Mutating a nanobody against a Pontiella GAF domain-containing protein

The surface covered by this nanobody comprised a helical face of the target, a neighbouring strand and the surrounding loops, mixing hydrophobic and charged side chains. All structures and binding outcomes here were computational predictions, and none came from an assay.

Target sequence: MLTYLNASSIATPNWIGWNMSKNKTMDTKCLLEALSSIASKLCSSNGEEALYEILSTLGIAVGVDRTYLFDFTITADGNLIASQRAEWVEVGQERQIANPELQNFDMEASGFSDWNERMLAGEVIASLTSHLPAAQQEVLREKQGILSIVFVPVFSKGKLWGAIGYDDCSTEREWKHEEIEALRIASSIVGVLCYES

Starting nanobody: QVQLVESGGGLVQAGGSLRLSCAASGRTFSIYAMGWFRQAPGKERDIVAAIITGIGFTYYADSVKGRFTISRDNAKNTVYLQMNSLKPEDTAVYYCNARSIDPSNRENEGSWGQGTQVTVSS

A model of the two together, with the target as the first chain:
């Protein structure tokens, strides 16, 4: 087993290079430029092929440690079964794309049933993980190291298709209304331009 | 296993220009982003500029916006940093980094070059 600690502790003591986590104020101008670039790319090409570039652009512009896309299967009873489809992580953060626990994740069985109604209603979830119910903290905070999360629904053809998530694993960052509204725009661009064709 | 080699640093007077180059070799086929970073004495390494190749997004730190331009030559797997209107506070070691995804859809740890010194006098 190659341990992350050995590589990280020897080679690169100042490894916080790609995300803007040390500048935790979201730069609204930078985020608008990122949204403009994403929209322009998606208007001219297949969006699914650009998912990693889209997620990395969002992660850099927002200044977080992980960005990821989940797709949903919706059961007859309204439960969400979530599978991680794509992921970008900042250097030094643990990747979750190969984690089998994030494939066919049963929201209700895992203690996330309150997220089902909120996602279906188009609500953005933005929270410090320390403020979430204990079962949710175990999944997000204890197992994944997430300190602050934004989880934004993605709609396609008027129906809930999935969600884009944003994880801060470095600070207990609070989210402003205008920041959340910009992330809604990112989800709308992705839902319309990647998944309505 | 991306190898990065920076070049183009040197000593220049304030107001002058330099062009940095970063040539990537090895497993370059899944590079999706490249960036320039700098570290001044006693400071942490900070992002200067980045480019996301397929989407066309470029990022610039506020301190260099309007003066520096990042670009990439896809045929040569080389990224450039054109630095104009240089100031003494731009003095630092400049590093290149590349991000890539391996064939199993796993993101590789970012690769770093050895760095190139830029010194801006007066």
């Amino acid at each position: 087993m190659l341990t992350y600690l050995n590589a990280s502790s020897i080679a690169t003591p100042n490894w916080i290079g790609w995300n803007m986590s040390k500048n935790k104020t979201m730069d609204t101008k930078c985020l608008l430029e990122a949204l403009s670039s994403i929209a322009s790319k998606l208007c001219s090409s297949n969006g699914e092929e650009a998912l990693y570039e889209i997620l990395s652009t969002l992660g850099i512009a927002v200044g977080v440690d992980r960005t990821y896309l989940f797709d949903f299967t919706i059961t007859a009873d309204g439960n969400l079964i979530a599978s991680q489809r794509a992921e970008w992580v900042e250097v030094g953060q643990e990747r979750q794309i190969a984690n089998p626990e994030l494939q066919n994740f049963d929201m209700e069985a895992s203690g996330f049933s309150d997220w089902n109604e909120r996602m279906l209603a188009g609500e953005v979830i933005a929270s410090l993980t320390s403020h979430l119910p204990a079962a949710q903290q175990e999944v997000l905070r204890e197992k994944q190291g997430i300190l602050s999360i934004v989880f934004v629904p993605v709609f396609s053809k008027g129906k809930l298709w999935g969600a884009i998530g944003y994880d801060d694993c470095s600070t207990e960052r609070e989210w402003k209304h205008e920041e959340i509204e910009a992330l809604r725009i990112a989800s709308s661009i992705v839902g319309v331009l990647c998944y309505e064709s | 296993q991306v190898q990065l080699v920076e070049s183009g640093g040197g000593l220049v007077q304030a107001g002058g220009s330099l062009r940095l180059s970063c040539a990537a070799s090895g497993r370059t086929f899944s590079i999706y982003a490249m960036g320039w970073f700098r570290q001044a004495p006693g400071k942490e390494r900070d992002i200067v500029a980045a480019i996301i190749t397929g989407i066309g997004f470029t990022y610039y730190a506020d301190s260099v916006k309007g003066r520096f331009t990042i670009s990439r030559d896809n045929a040569k797997n080389t990224v450039y940093l054109q630095m104009n209107s240089l100031k003494p506070e731009d003095t630092a070691v400049y590093y290149c980094n590349a991000r890539s995804i391996d064939p199993s859809n796993r993101e590789n740890e970012g690769s770093w070059g050895q760095g190139t010194q830029v010194t801006v006098s007066s």

Numbering runs sequentially along each chain, without an antibody scheme. Mutations are always in the binder, and three-letter residues belong to the target unless marked otherwise. Each mutant was built on and compared with the parent sequence, meaning the best design up to then.

The first mutant changed tyrosine 59 to tryptophan and arginine 99 to leucine. The CDR2 tyrosine had packed on Met20 and Cys30, while the CDR3 arginine touched Trp18 and Val91, paired with Glu90 and hydrogen-bonded to the Val89 backbone. Following these mutations, the complex showed severely impaired predicted binding, with no reliable pose. Leucine's inability to make those polar bonds may have contributed.

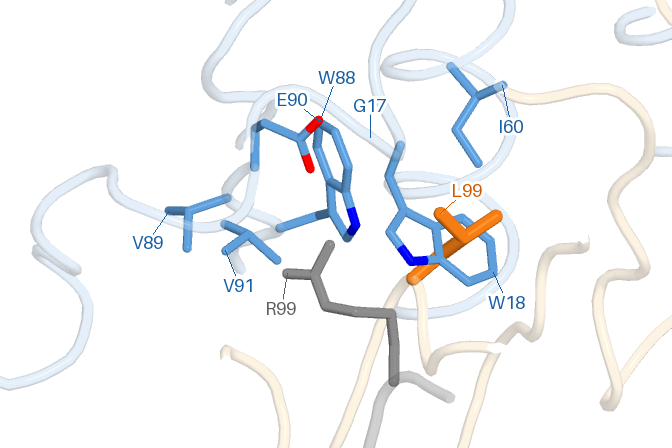
Arginine 99 to leucine overlaid on the parent pose near Trp18, Val89 and Glu90, with the old side chain gray, the new orange and target residues blue. In every panel, a dashed line is a polar contact in that particular model; a bond that most other predictions lack is treated as absent in the text.

Arginine 99 to leucine was next combined with glycine 35 to glutamine and isoleucine 55 to leucine. The glycine had grazed Trp18, and the CDR2 isoleucine lay against Ser37, Ile38, Lys41, Glu53 and Ile54. Here the mutations lowered predicted binding sharply. No dependable pose emerged, leaving the cause open.

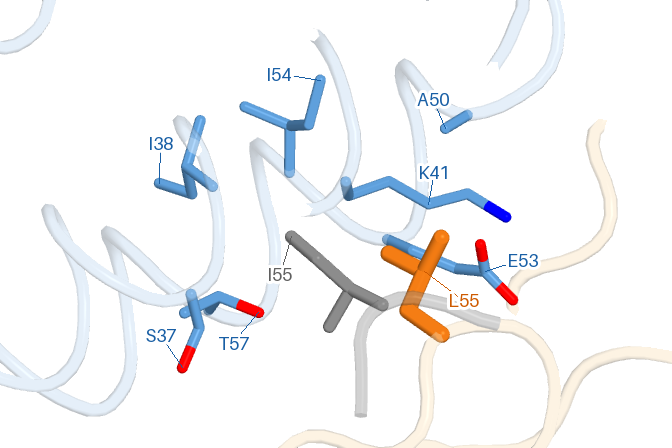
Isoleucine 55 to leucine overlaid on the parent pose near Ser37, Ile38 and Lys41.

Another mutant changed alanine 50 to glutamine, arginine 106 to threonine and glutamate 107 to glycine. The alanine had packed on Trp18, the arginine brushed Ile97, and the glutamate bonded to Val89 and Arg95. With these in place, predicted binding rose, and the mutant became the parent. The new residues made little contact, but the binder shifted, giving up some Trp18 contacts while its Phe57 gained Ile60 and Ala61. Fuller burial of that ring may have helped.

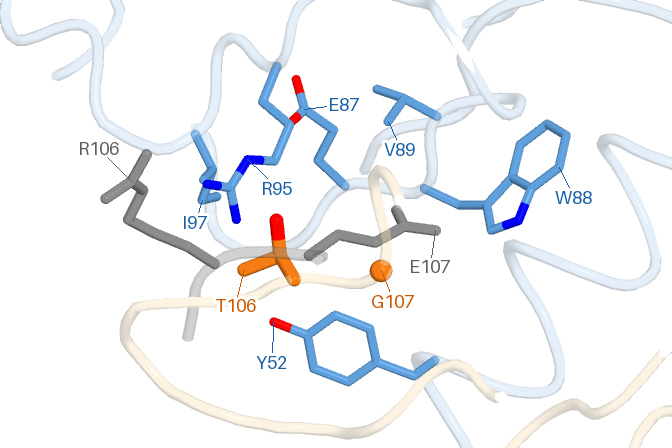
Glutamate 107 to glycine and arginine 106 to threonine near Val89, Arg95 and Ile97.

Tyrosine 32 to threonine came with asparagine 108 to arginine. The CDR1 tyrosine had rested on Tyr52, Ser56 and Trp88, and the asparagine touched Val89, Gln93 and Arg95. This variant's predicted grip was looser than before. In a shifted pose, threonine packed only on Glu53, and arginine bonded to Arg95 through its own backbone. Threonine was probably too small to replace the ring.

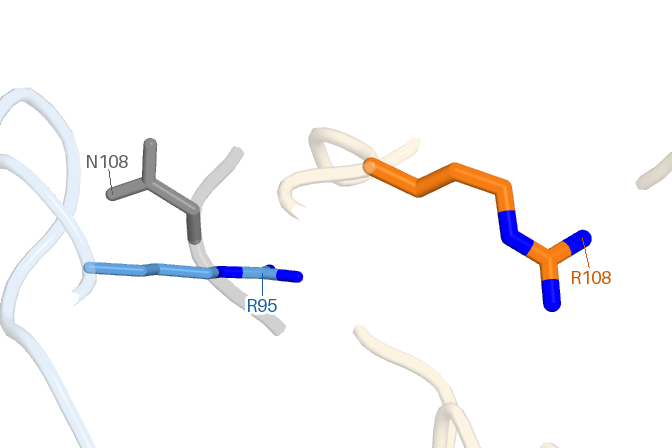
Asparagine 108 to arginine near Arg95, with the parent overlaid on the mutant pose.

Tyrosine 59 to tryptophan was then paired with asparagine 105 to threonine. The tyrosine now lay on Ile60, and the asparagine had no lasting contact. Put simply, the pair was predicted to make the binder stick more tightly, and both were carried forward. Tryptophan stayed on Ile60, joined by binder Gln50, while threonine remained free and the framework gained contacts with Gly17 and Asn19. The larger ring may have covered Ile60 better in this pose.

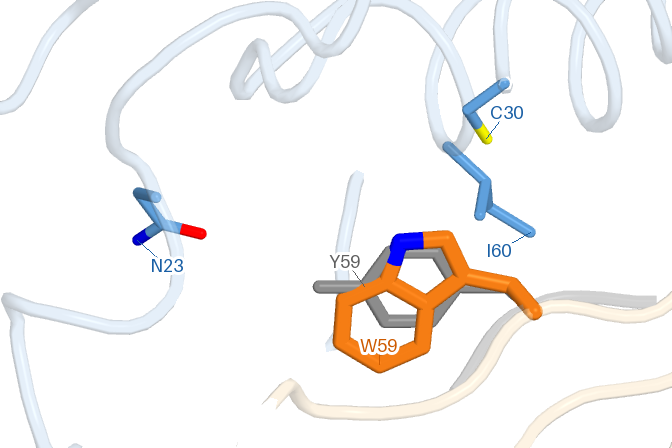
Tyrosine 59 to tryptophan near Asn23, Cys30 and Ile60.

The next mutant changed isoleucine 52 to proline, isoleucine 55 to leucine, threonine 105 to isoleucine and glycine 107 to alanine. Both original isoleucines had touched Glu53, with position 55 also reaching Ser37, Lys41 and Ile54; the other sites were free. Relative to the parent, this was a far poorer predicted binder. Proline met Ile60, leucine kept only Lys41, and the CDR3 replacements approached Arg95. Binder Gly54 lost its bond to Glu53, suggesting a distorted CDR2.

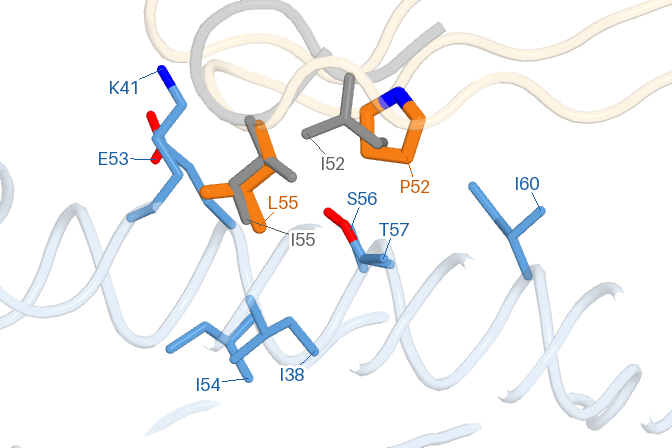
Isoleucine 55 to leucine and isoleucine 52 to proline near Lys41, Glu53 and Ile60.

Isoleucine 55 to leucine was also tried with phenylalanine 57 to methionine. Beside the isoleucine's helical site, the phenylalanine had nestled among Cys30, Glu33, Ala34, Thr57, Ile60 and Ala61. Following these mutations, modelled binding was greatly impaired, and no pose was trustworthy. Both replacements were hydrophobic, so shape probably mattered here.

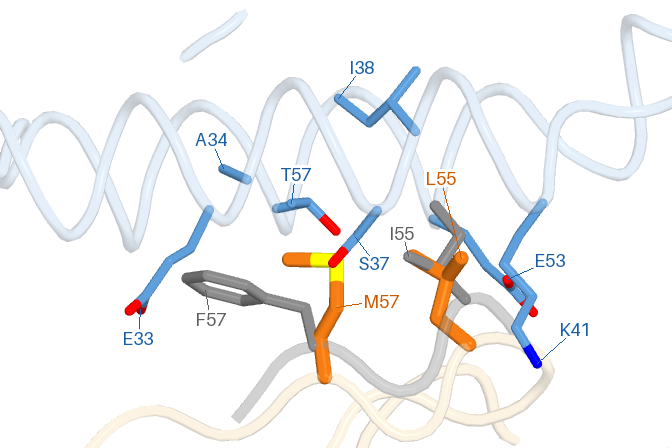
Phenylalanine 57 to methionine and isoleucine 55 to leucine overlaid on the parent pose near Ala34, Ile38 and Thr57.

Phenylalanine 29 to serine, arginine 99 to leucine and glycine 110 to alanine followed. Only the arginine had held a steady contact, with the Val89 backbone. Here the mutations lowered predicted binding steeply. Leucine and alanine packed on Val91, but the pose moved and framework contacts with Gly17, Asn19 and Val91 disappeared. The added packing apparently could not replace these and the arginine's bond.

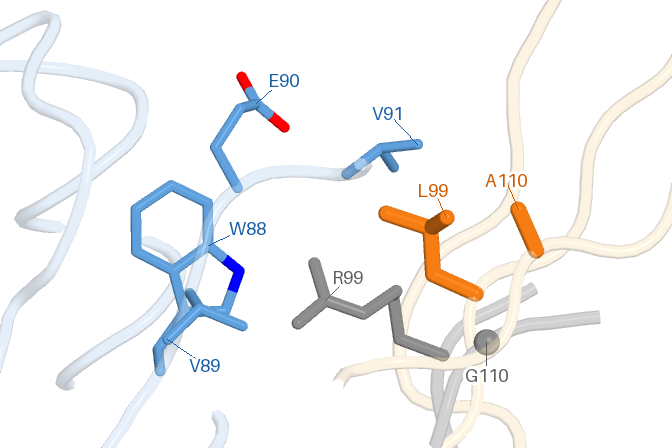
Arginine 99 to leucine and glycine 110 to alanine near Val89, Glu90 and Val91.

Tyrosine 32 to arginine accompanied asparagine 97 to proline. The tyrosine had packed on Ser56 and Trp88, and the asparagine skimmed Val91. With these in place, computed binding fell a long way. Arginine found no partner, proline met Trp15, and the displaced framework lost contacts with Gly17, Trp18 and Val91. Losing the ring or disturbing the base of CDR3 could explain this.

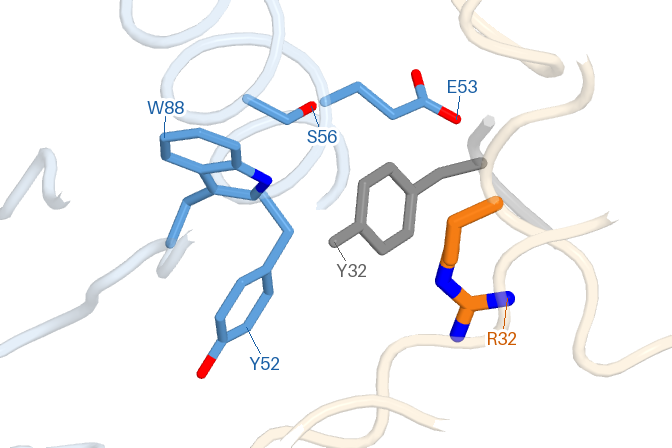
Tyrosine 32 to arginine near Tyr52, Ser56 and Trp88.

Isoleucine 52 to proline and tryptophan 59 to methionine replaced residues that had packed on Glu53 and Ile60, respectively. The variant's predicted grip was far looser, and it lacked a convincing pose. Proline may have strained CDR2, while methionine offered no flat ring to Ile60.

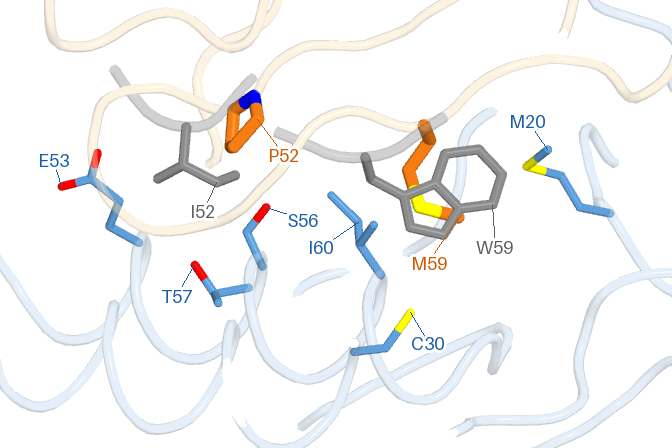
Tryptophan 59 to methionine and isoleucine 52 to proline near Glu53, Thr57 and Ile60.

Another mutant changed glutamine 50 to alanine, threonine 53 to isoleucine, threonine 106 to leucine and glycine 107 to glutamate. The glutamine had packed on Ile60, threonine 53 grazed Glu53, threonine 106 touched Ile97, and the glycine was free. Put simply, the binder was expected to stick much less tightly. The pose changed, alanine merely brushed Met20, and the other replacements held nothing. Lost packing on Ile60 and Ile97 may have contributed.

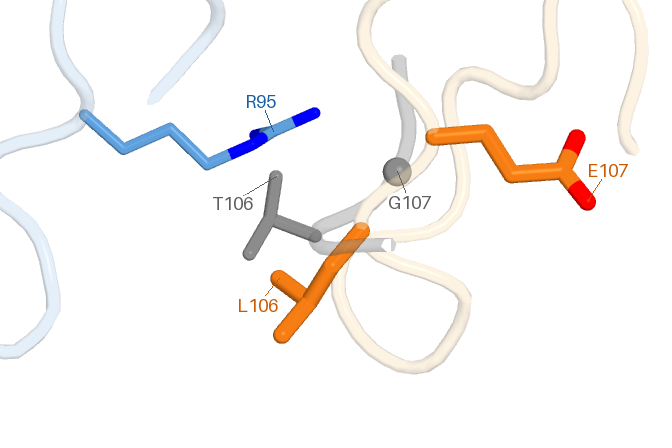
Threonine 106 to leucine and glycine 107 to glutamate near Arg95, with the parent overlaid on the mutant pose.

Within CDR3, isoleucine 101 to proline joined serine 104 to glutamate, glutamate 109 to tryptophan and glycine 110 to alanine. The isoleucine had packed on Tyr52, the glutamate skimmed Arg95, and the others were free. Relative to the parent, this was a better predicted binder, and it became the new parent. As the pose shifted, proline kept Tyr52, tryptophan reached Ser8 and Ser9, and binder Thr106 bonded to Gln84 and the Glu87 backbone. A stiffer loop and the added aromatic surface were plausible, inseparable causes.

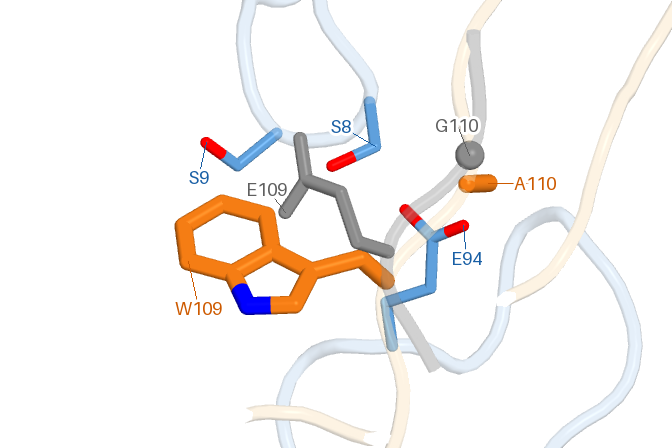
Glutamate 109 to tryptophan and glycine 110 to alanine near Ser8, Ser9 and Glu94.

Isoleucine 55 to valine came with threonine 105 to leucine. The isoleucine had packed on Ser37, Ile38 and Lys41, and the threonine brushed Tyr52 and Ile97. Following these mutations, predicted binding was heavily impaired. In a shifted pose, valine missed Ile38, leucine held nothing, and binder Thr106 lost Tyr52, Gln84 and Arg85. Both loops apparently fitted less well.

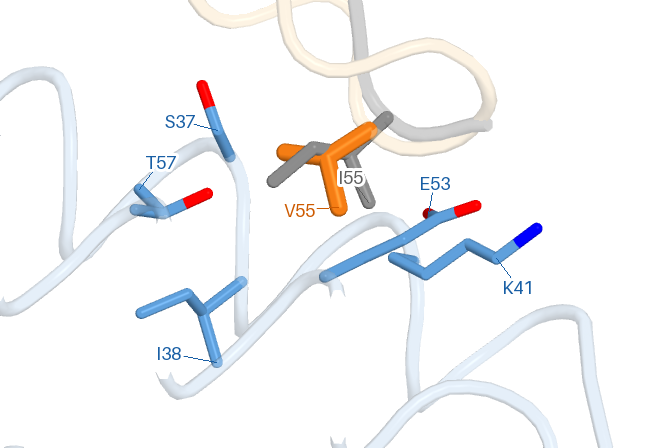
Isoleucine 55 to valine near Ser37, Ile38 and Lys41.

The next mutant changed isoleucine 52 to glutamate, phenylalanine 57 to isoleucine, threonine 105 to serine and threonine 106 to lysine. The isoleucine had touched Glu53 and Thr57, the phenylalanine filled its site around Ala34, threonine 105 grazed Tyr52 and Ile97, and threonine 106 lay along the strand from Gln84 to Glu87. Here the mutations lowered modelled binding drastically, leaving no credible pose. Repulsion from Glu53 and loss of the ring were among the possible causes.

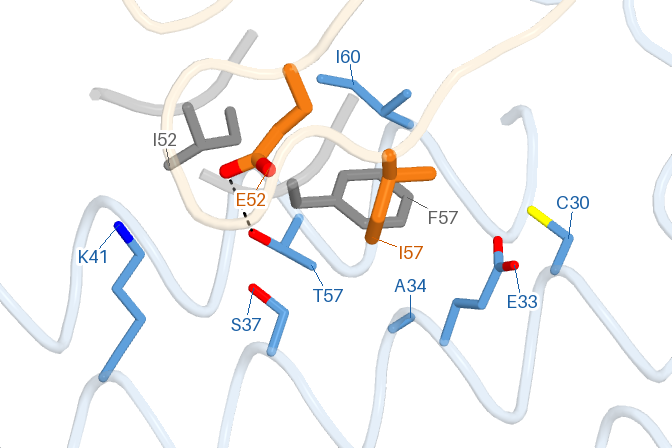
Phenylalanine 57 to isoleucine and isoleucine 52 to glutamate near Cys30, Ala34 and Thr57.

Proline 101 to leucine was paired with serine 111 to leucine. The proline had rested on Tyr52, and the serine had no partner. With these in place, predicted binding fell. Leucine 101 still touched Tyr52 and leucine 111 stayed free, but binder Thr106 lost Gln84, Arg85 and Glu87. Proline may have been holding the loop against the strand.

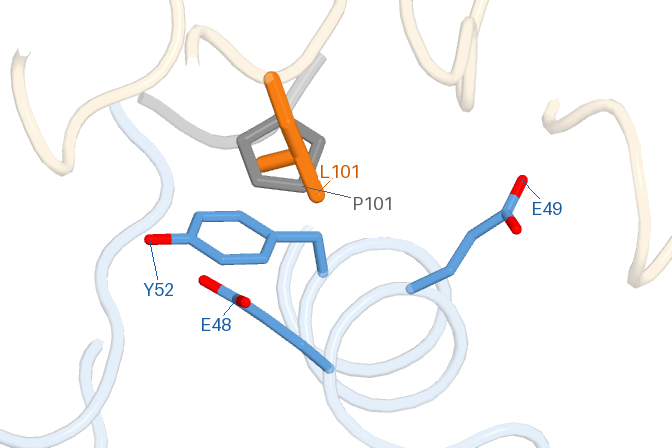
Proline 101 to leucine near Glu48, Glu49 and Tyr52.

Tyrosine 32 to phenylalanine was combined with glycine 54 to alanine, arginine 99 to threonine and glycine 107 to leucine. The tyrosine had packed on Tyr52, Glu53, Ser56 and Trp88; glycine 54 bonded to Glu53, the arginine bonded to Val89, and glycine 107 skimmed Tyr52, Glu87 and Ile97. This variant's predicted grip was much looser. Without a reliable pose, no single cause could be identified.

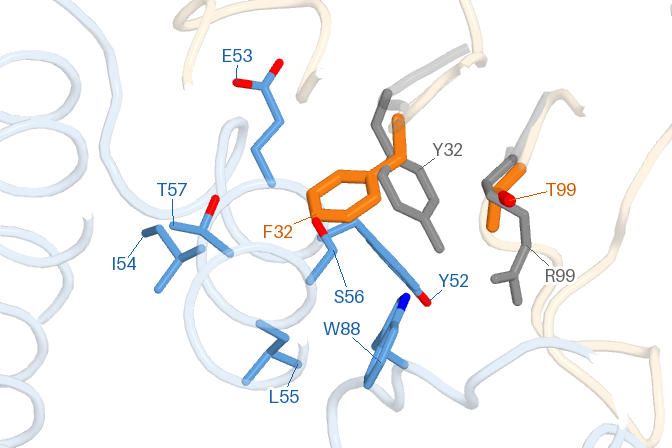
Tyrosine 32 to phenylalanine and arginine 99 to threonine overlaid on the parent pose near Tyr52, Ser56 and Trp88.

Threonine 53 to tyrosine, glycine 54 to histidine and threonine 106 to tryptophan were tested together. The first two had respectively grazed and bonded to Glu53, while threonine 106 held Tyr52 and the strand. Put simply, the binder was predicted to stick less tightly. Tyrosine still grazed Glu53 and histidine added contact with it, but tryptophan only brushed Glu87, Ile97 and Ala98. It was probably too bulky for the threonine's site.

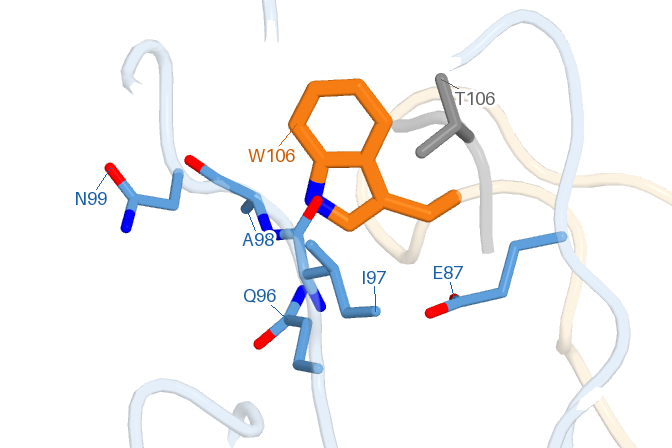
Threonine 106 to tryptophan near Glu87, Ile97 and Ala98, with the parent overlaid on the mutant pose.

Tyrosine 32 to valine accompanied isoleucine 55 to valine. The tyrosine had spanned Tyr52, Glu53, Ser56 and Trp88, and the isoleucine Ser37, Ile38 and Lys41. Relative to the parent, this was a much poorer predicted binder. Valine 32 lost Ser56 and Trp88, valine 55 lost Ile38 and Lys41, and the shifted framework shed contacts from Gly17 to Asn19. Both valines seemed too short.

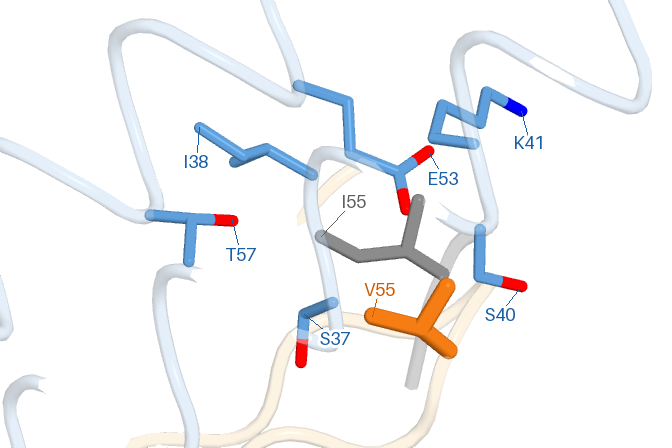
Isoleucine 55 to valine near Ser37, Ile38, Lys41 and Glu53.

The best design was therefore the twelfth mutant, with a confidently modelled interface and far better predicted binding than the start. It carried alanine 50 to glutamine, tyrosine 59 to tryptophan, isoleucine 101 to proline, serine 104 to glutamate, asparagine 105 to threonine, arginine 106 to threonine, glutamate 107 to glycine, glutamate 109 to tryptophan and glycine 110 to alanine.

Final nanobody: QVQLVESGGGLVQAGGSLRLSCAASGRTFSIYAMGWFRQAPGKERDIVAQIITGIGFTWYADSVKGRFTISRDNAKNTVYLQMNSLKPEDTAVYYCNARSPDPETTGNWASWGQGTQVTVSS

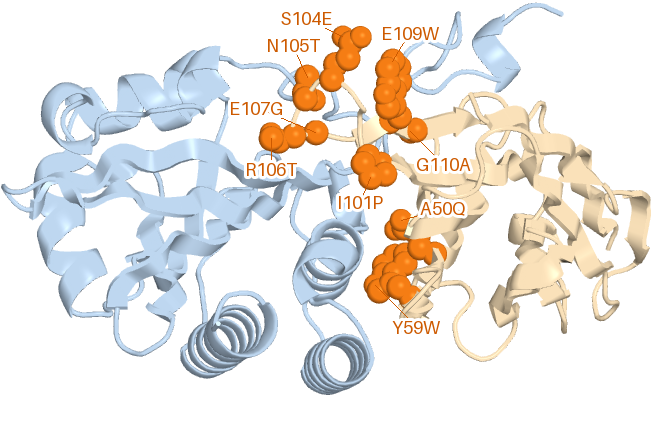
The final complex, with the target pale blue, the binder pale orange and side chains differing from the start as orange spheres.

No mutation was tested alone, so the preferences remained inferences. On the helical face, the predictions favored binder Ile55 against Ile38 and Lys41, binder Phe57 between Ala34 and Ile60, and binder Trp59 and Gln50 on Ile60. They also favored an uncharged binder Ile52 beside Glu53, a backbone bond from binder Gly54 to that glutamate, and binder Tyr32 reaching Trp88. In CDR3 they favored arginine at 99 bonding to Val89, proline at 101 on Tyr52, a small polar threonine at 106 along the strand, and tryptophan at 109 by Ser8 and Ser9, with the framework seated on the loop from Trp15 to Asn19. They disfavored proline at binder position 52, bulk at 106, and every replacement tried for binder Tyr32, Ile55, Phe57 and Arg99, even chemically similar ones.